# Fitting a nanobody to a four helix bundle

A helical surface poses a chemical problem for a binder. Its backbone hydrogen bonds are largely satisfied within the helices, so recognition depends on side chains. At this site, acidic and basic groups lie among hydrophobic ones, and a binder must cover the greasy patches without stranding a charge away from water.

The target is a four helix bundle protein from a Myxococcales bacterium, possibly a single domain of it: MSLRIQTTALEVISLLRPLMPRLRRFDSSLANQIARSASSVALNIGEGEHSSGGTRRQRYLSAAGSANETCSALKVALAWGYLQRQDCEVLFQRLDHILAVLWKLTRTA

The starting binder is a nanobody: QVQLVESGGGLVQAGGSLRLSCTASGRTDSTAPHAWFRQAPGKERDRVSAIGWGGIYTWYHDSVKGRFTISRDNAKNTVYLQMNSLKPEDTAVYYCAALPYDSPDYSEDYEYWGQGTQVTVSS

Structure prediction before any mutation:
Amino acid sequence: MSLRIQTTALEVISLLRPLMPRLRRFDSSLANQIARSASSVALNIGEGEHSSGGTRRQRYLSAAGSANETCSALKVALAWGYLQRQDCEVLFQRLDHILAVLWKLTRTA
Amino acid sequence: QVQLVESGGGLVQAGGSLRLSCTASGRTDSTAPHAWFRQAPGKERDRVSAIGWGGIYTWYHDSVKGRFTISRDNAKNTVYLQMNSLKPEDTAVYYCAALPYDSPDYSEDYEYWGQGTQVTVSS
Repeated sequence: MSLRIQTTALEVISLLRPLMPRLRRFDSSLANQIARSASSVALNIGEGEHSSGGTRRQRYLSAAGSANETCSALKVALAWGYLQRQDCEVLFQRLDHILAVLWKLTRTA
Repeated sequence: QVQLVESGGGLVQAGGSLRLSCTASGRTDSTAPHAWFRQAPGKERDRVSAIGWGGIYTWYHDSVKGRFTISRDNAKNTVYLQMNSLKPEDTAVYYCAALPYDSPDYSEDYEYWGQGTQVTVSS
């Protein structure tokens, strides 16, 4: 389970990579925000994997926050017309899955 | 053990609307992504629409895009399919399906199924 969502977070980065040149041409600030937040998902999951107790939970909550930020930034890109819905369909599927797993991992104290 | 119960099917005239509901009970926090499937007599079961846990991911078969809307209310453990502009070819038994949380959203190996609800669209 845990290694699987880190792999999914890395897949998100791989799916974003071909979109980044277009995003940077339209809005480099938004592109940088997306790159940072998507990377942060994978990094926080990895750090949580090597932690325990409250520290692990905090890292998973941070990963969820970064995943939500990535989703919101992609929706902003869609609203400006920088991307089309089909560009983001698989990205949204992967991010939704990451959020579902992180919710389950953090819902009990 | 998760139970899925569909409701909202029935008979409707072409051009009409129906809203299907799928309510989960049992270990409801063990299911994340949901889909609606449909099967007409003599036909294969087809995926009509899908939704992720957060509602961020949604998917529609081309034959229903623009007419059907999937949504969910996680507080009620319920997934909805709003079906507008219904056509006779939408006539089928509609099934709700779900994956466990530990399956990827992009998996099509749905583990949990409802009993189905009949939708009949007359011309």

Residues are numbered sequentially along each chain, without an antibody numbering scheme. Every structure here is predicted, and every effect on binding is a computer model's judgment of the interface, not a measurement.

Initially, the binder's CDR2 loop gathers around target Asp96, CDR1 reaches target Trp103 and Arg107, and CDR3 runs from target Gln93 to Lys104. Each mutant is made from and compared with the baseline, the best design so far.

## CDR2 and the surface around target Asp96

The first mutant has valine in place of Ile56 in CDR2 and asparagine in place of Ser107 in CDR3, and it ranks better. Like isoleucine, the shorter valine packs against target Cys71, Phe92 and Asp96 and makes a backbone hydrogen bond to Asp96. Position 107 has no lasting contact before or after. Elsewhere, binder Thr58 and Pro104 gain backbone hydrogen bonds to target Arg85 and Arg94, respectively, while binder Tyr57 loses target Glu89 and binder Asp105 loosens from target Gln93. Neither mutation can be credited alone, and both enter the baseline.

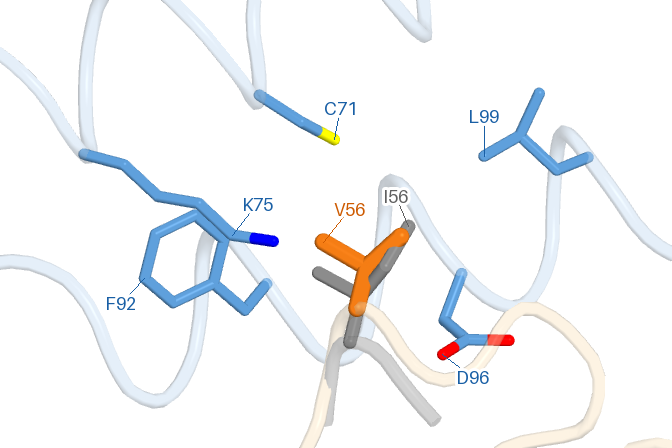
Valine in place of Ile56 near target Cys71, Phe92 and Asp96, with the old side chain gray, the new one orange and target residues blue. Here and below, any dashes link polar atoms that lie close in one sampled model; some don't hold up in repeat predictions, and the text doesn't count them.

With serine in place of Val56 and threonine in place of Tyr57, the design ranks far worse. The model cannot place it reliably, so its contacts are unknown. In the baseline, Tyr57 lies against target Phe92, Gln93 and Asp96, and two small polar residues probably cover too little of this surface.

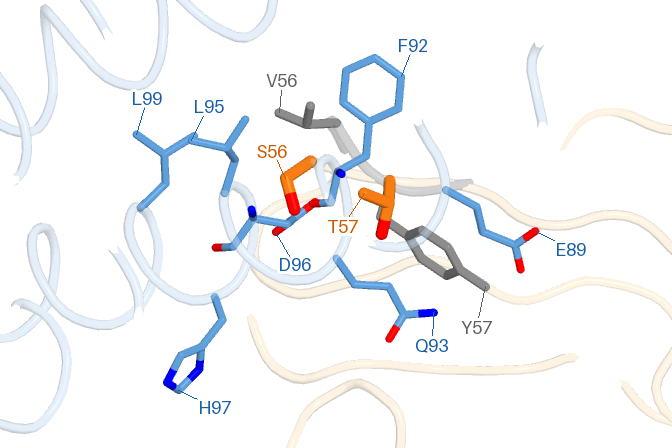
Serine at 56 and threonine at 57, overlaid on the earlier pose near target Phe92, Gln93 and Asp96.

Tyrosine in place of Gly55, together with leucine in place of Tyr57, is predicted to weaken binding greatly. No dependable pose emerges. Gly55 makes a backbone hydrogen bond to target Asp96, where a bulky ring may not fit, and leucine lacks the flat face of Tyr57. Either could be responsible.

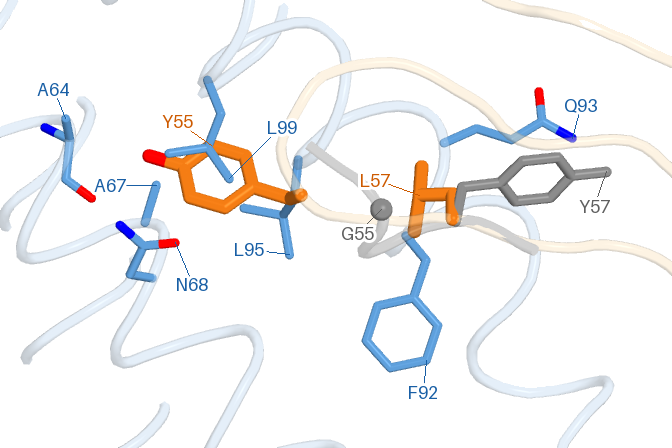
Tyrosine at 55 and leucine at 57, overlaid on the earlier pose near target Asn68, Phe92 and Leu99.

A mutant with histidine in place of Tyr57 and serine in place of CDR3's Pro104 ranks far worse. Its placement is uncertain too. Histidine offers a smaller, more polar ring, while serine replaces a residue that rests on target His97 and has a backbone hydrogen bond to target Arg94. This pairing cannot separate their effects.

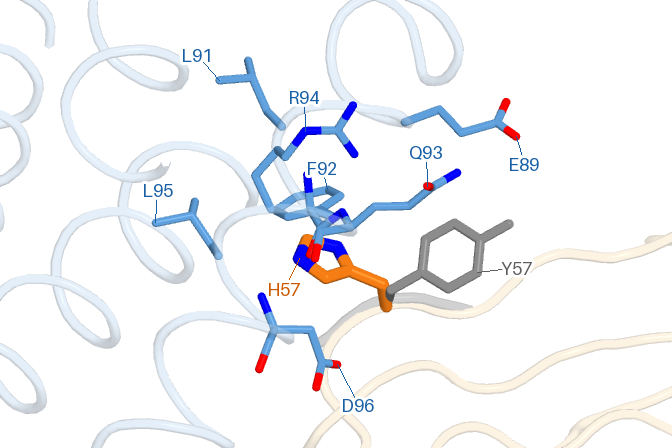
Histidine in place of Tyr57, overlaid on the earlier pose near target Phe92, Gln93 and Asp96.

Alanine in place of Gly54 is predicted to strengthen binding. The backbone hydrogen bond to target Asp96 survives, and the residue now also packs against Asp96 and Leu99. The added methyl group plausibly fills a small gap, although binder Thr58 loses its bond to target Arg85. Ala54 joins the baseline.

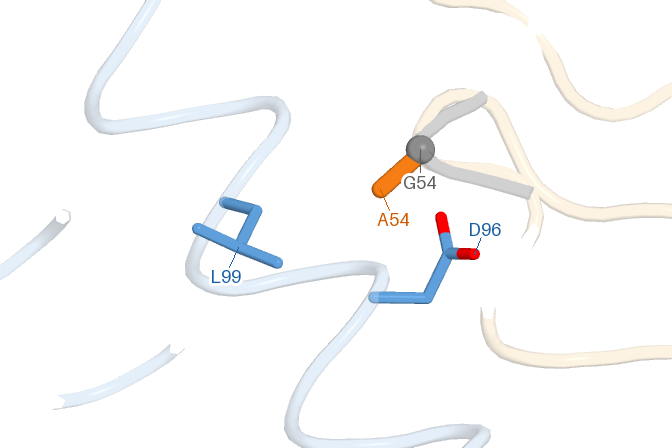
Alanine in place of Gly54, beside target Asp96 and Leu99.

## CDR3 and the aromatic residues of CDR2

Lysine in place of Asp105 in CDR3 leaves the ranking about level. The aspartate only grazes target Gln93. The lysine sits near the like charge of target Arg94, and binder Pro104 loses its bond to that arginine. Tolerance of a charge reversal suggests that this position contributes little. The baseline keeps Asp105.

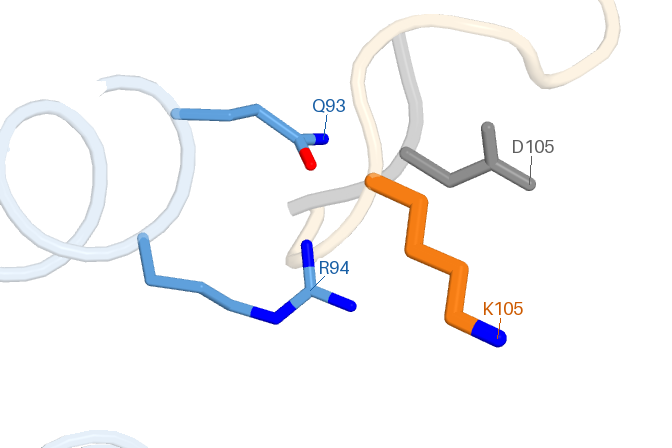
Lysine in place of Asp105, near target Gln93 and Arg94.

Leucine in place of Trp53 ranks far worse. Tryptophan spans target Leu99, Ala100 and Trp103, whereas leucine reaches only Ala100, though it retains the backbone hydrogen bond to target Asp96. Binder Thr31 also loses target Lys104, and binder Pro104 its bond to target Arg94. This broad patch seems to need the area of the indole ring as well as its hydrophobicity.

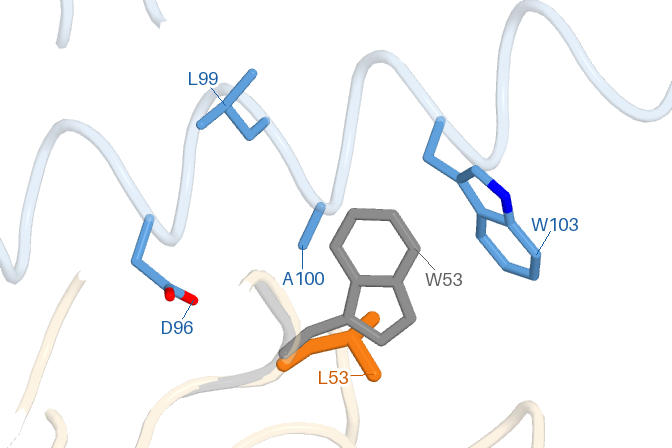
Leucine in place of Trp53, facing target Leu99, Ala100 and Trp103.

Predicted binding falls sharply with methionine in place of Tyr57 and proline in place of Ser103. Methionine holds on to target Gln93 and Asp96 but gives up Glu89 and Phe92, which tyrosine touches in the current baseline. Proline, like serine, merely brushes target His97. Binder Asp102 gains a backbone hydrogen bond to that histidine, while binder Asp29 loses a salt bridge to target Lys104. The missing ring is a plausible cause, but proline may share the blame.

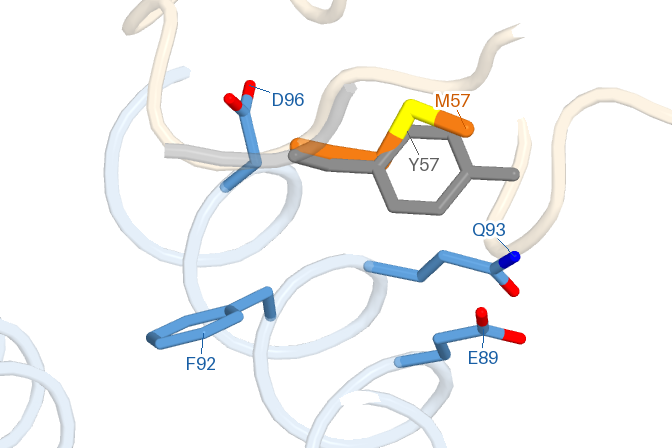
Methionine in place of Tyr57, near target Glu89, Phe92, Gln93 and Asp96.

Lysine in place of Tyr57, on its own, ranks far worse. The model finds no convincing pose, even though target Glu89 and Asp96 might seem to invite a positive charge. Every replacement of Tyr57 has come with a large drop, and this one isolates the position. The likely lesson is that a broad ring suits the surface around target Phe92 better than a flexible chain does.

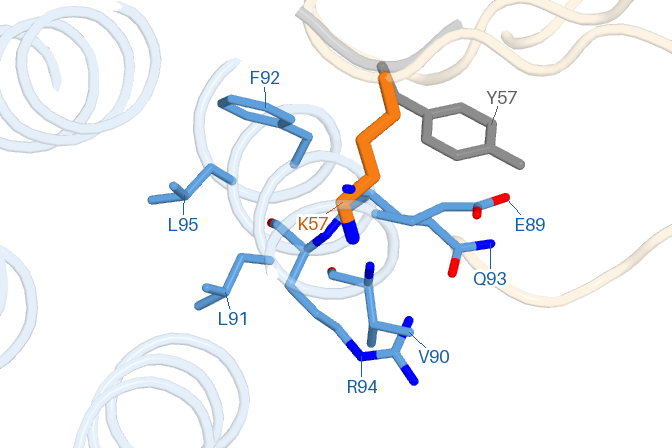
Lysine in place of Tyr57, overlaid on the earlier pose near target Glu89, Phe92 and Gln93.

Serine in place of Pro104, now alone, ranks better. It still packs against target His97, but its backbone hydrogen bond goes to target Gln93 instead of Arg94. Binder Ser103 gains a backbone bond to His97, and binder Tyr101 reaches target Val101. In exchange, binder Thr31 loses target Trp103 and Lys104, and binder Ala54 stops packing on target Asp96. Removing proline's ring may let CDR3 settle more comfortably along the helix. Ser104 enters the baseline, and the result points to histidine as the problem in the earlier pairing, although the backgrounds differ.

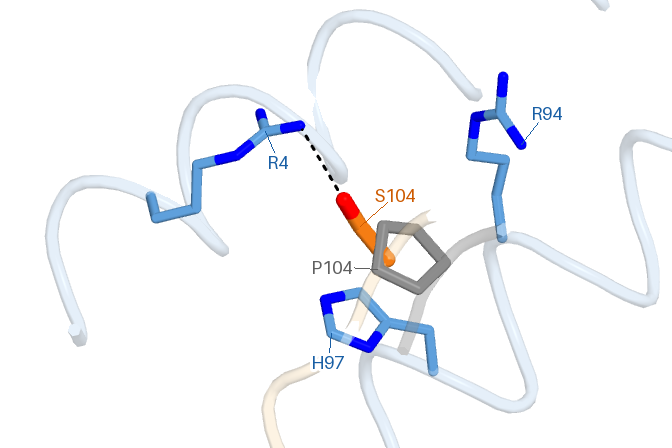
Serine in place of Pro104, near target Arg4, Arg94 and His97.

## The basic patch at CDR1 and the entry to CDR2

Glutamine in place of Asp29 in CDR1 is predicted to weaken binding greatly. The aspartate packs against target Lys104 and Arg107 and forms salt bridges with both, while neutral glutamine hardly reaches either. Hydrogen-bonding ability apparently cannot substitute for negative charge here.

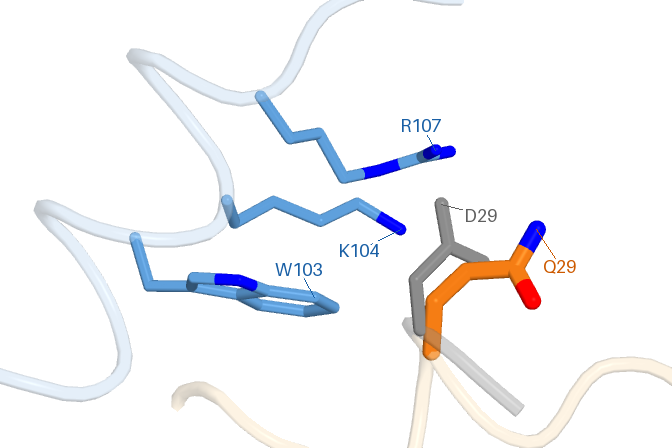
Glutamine in place of Asp29, near target Trp103, Lys104 and Arg107.

The mutant with serine in place of Gly52 ranks far worse. Glycine scarcely touches target Asp96, whereas serine packs against it and forms a hydrogen bond. Binder Tyr57 and Ser104 gain contacts too. However, binder Asp29 loses its salt bridge to target Lys104 and its packing on target Arg107, and binder Ala54 leaves target Leu99. Even a small side chain may shift the binder enough that a local gain costs more elsewhere.

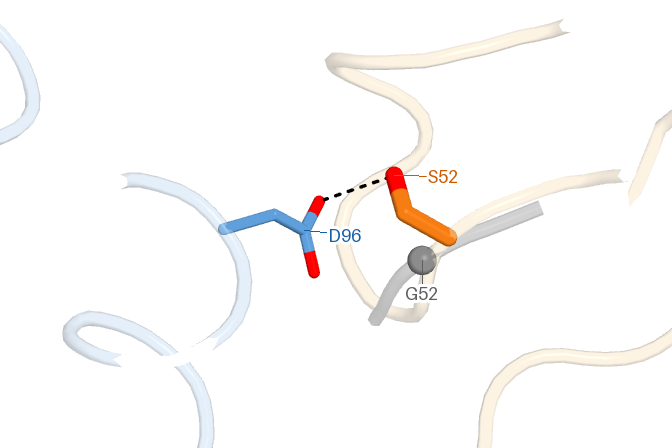
Serine in place of Gly52, beside target Asp96.

Lysine in place of Gly52 also ranks far worse. It could in principle pair with target Asp96, but no trustworthy pose results. Both replacements are consistent with a position that has little room for a side chain.

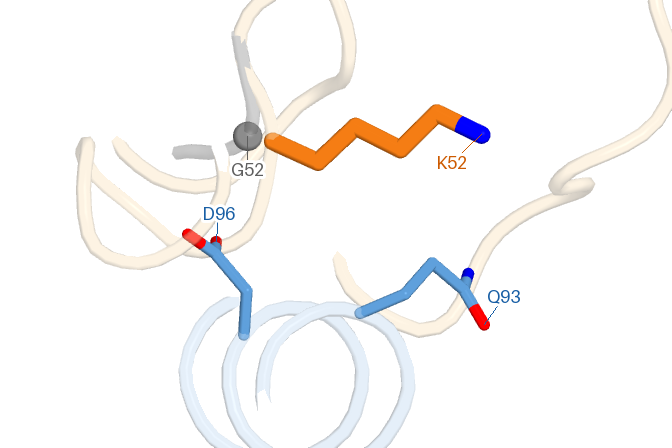
Lysine in place of Gly52, overlaid on the earlier pose near target Gln93 and Asp96.

## CDR3 along target Gln93 and His97

With aspartate in place of Ser103, predicted binding weakens. Serine's backbone hydrogen bond to target His97 gives way to a glancing contact, though binder Tyr57 regains target Glu89. Because the lost bond involves the backbone, the effect may be indirect, through the shape of the loop.

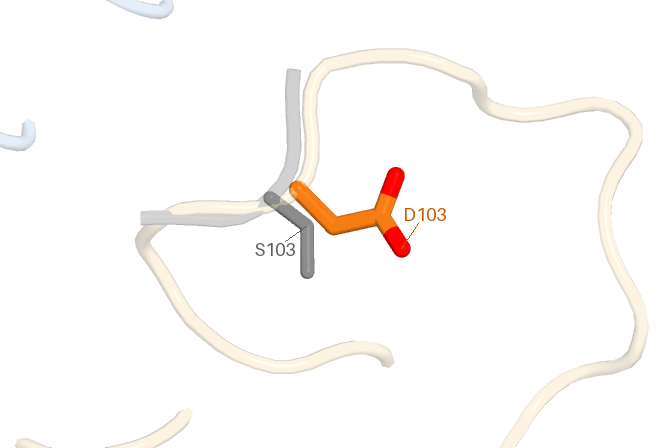
Aspartate in place of Ser103, with no target residue close enough to be drawn.

Threonine in place of Tyr106 ranks far worse. The tyrosine rests against target Gln93, which the shorter threonine only skims. The ring may both cover that residue and support CDR3, although the contacts alone hardly explain so large a drop.

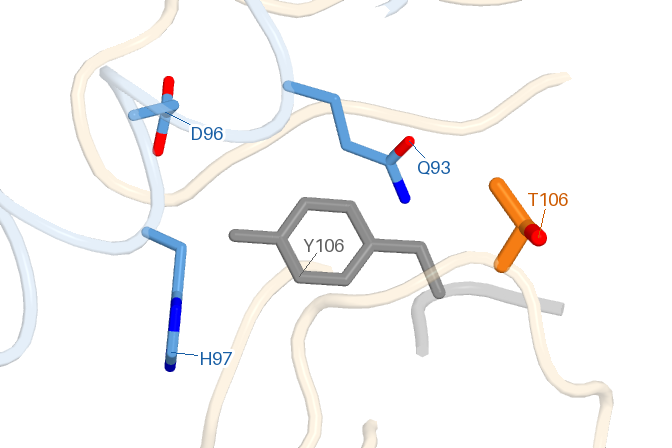
Threonine in place of Tyr106, near target Gln93, Asp96 and His97.

Serine in place of Tyr106 likewise brings a steep fall in predicted binding. Packing on target Gln93 again fades, and a new contact between binder Tyr101 and target Ala100 does not compensate. Both small residues keep a hydroxyl group, which suggests that tyrosine's ring and reach are what matter.

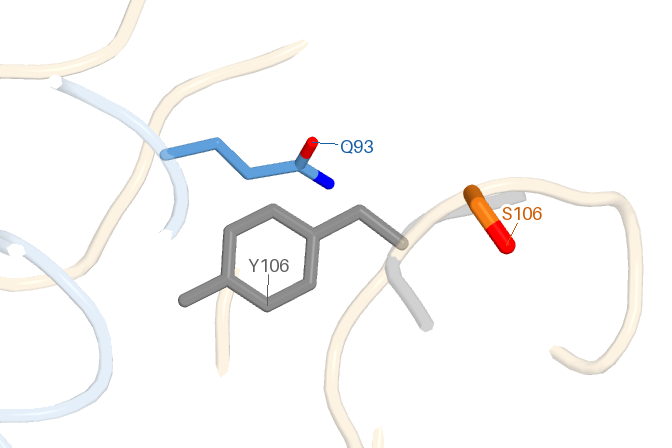
Serine in place of Tyr106 near target Gln93, with the old binder overlaid on the new pose.

## What the target wants from a binder

The best design overall carries Ala54, Val56, Ser104 and Asn107. It ranks far better than the start, and its interface is modelled with confidence.

Its sequence is: QVQLVESGGGLVQAGGSLRLSCTASGRTDSTAPHAWFRQAPGKERDRVSAIGWAGVYTWYHDSVKGRFTISRDNAKNTVYLQMNSLKPEDTAVYYCAALPYDSSDYNEDYEYWGQGTQVTVSS

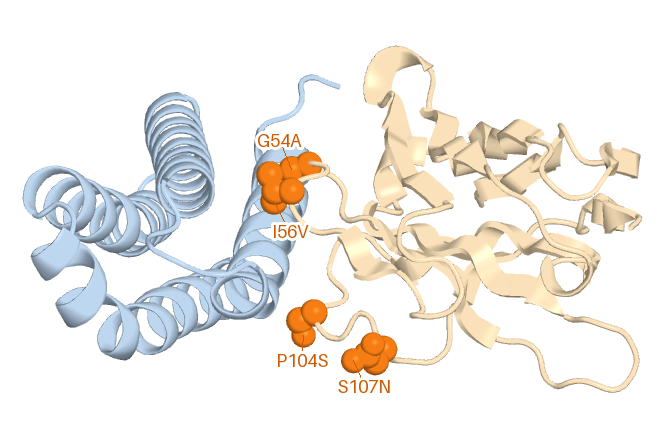
The final complex, with the target pale blue, the binder pale orange and side chains that differ from the start as orange spheres.

The predictions favor a CDR2 that surrounds target Asp96 with backbone hydrogen bonds from positions 53 to 57. Large aromatics flank this core, with binder Trp53 over target Leu99, Ala100 and Trp103, and binder Tyr57 against target Phe92 and Gln93. The other CDR2 side chains are modest: none at 52, a methyl group at 54 and a compact hydrophobe at 56. Glycine remains at 55, though its replacement is never tested alone.

Beyond CDR2, the predictions favor an acid at binder position 29 for target Lys104 and Arg107, serines at 103 and 104 beside target His97, and tyrosine at 106 against target Gln93. Position 105 tolerates either charge. They disfavor shrinking the aromatics at 53, 57 and 106, neutralizing Asp29, placing an acid at 103, or reaching for target Asp96 with a side chain from position 52.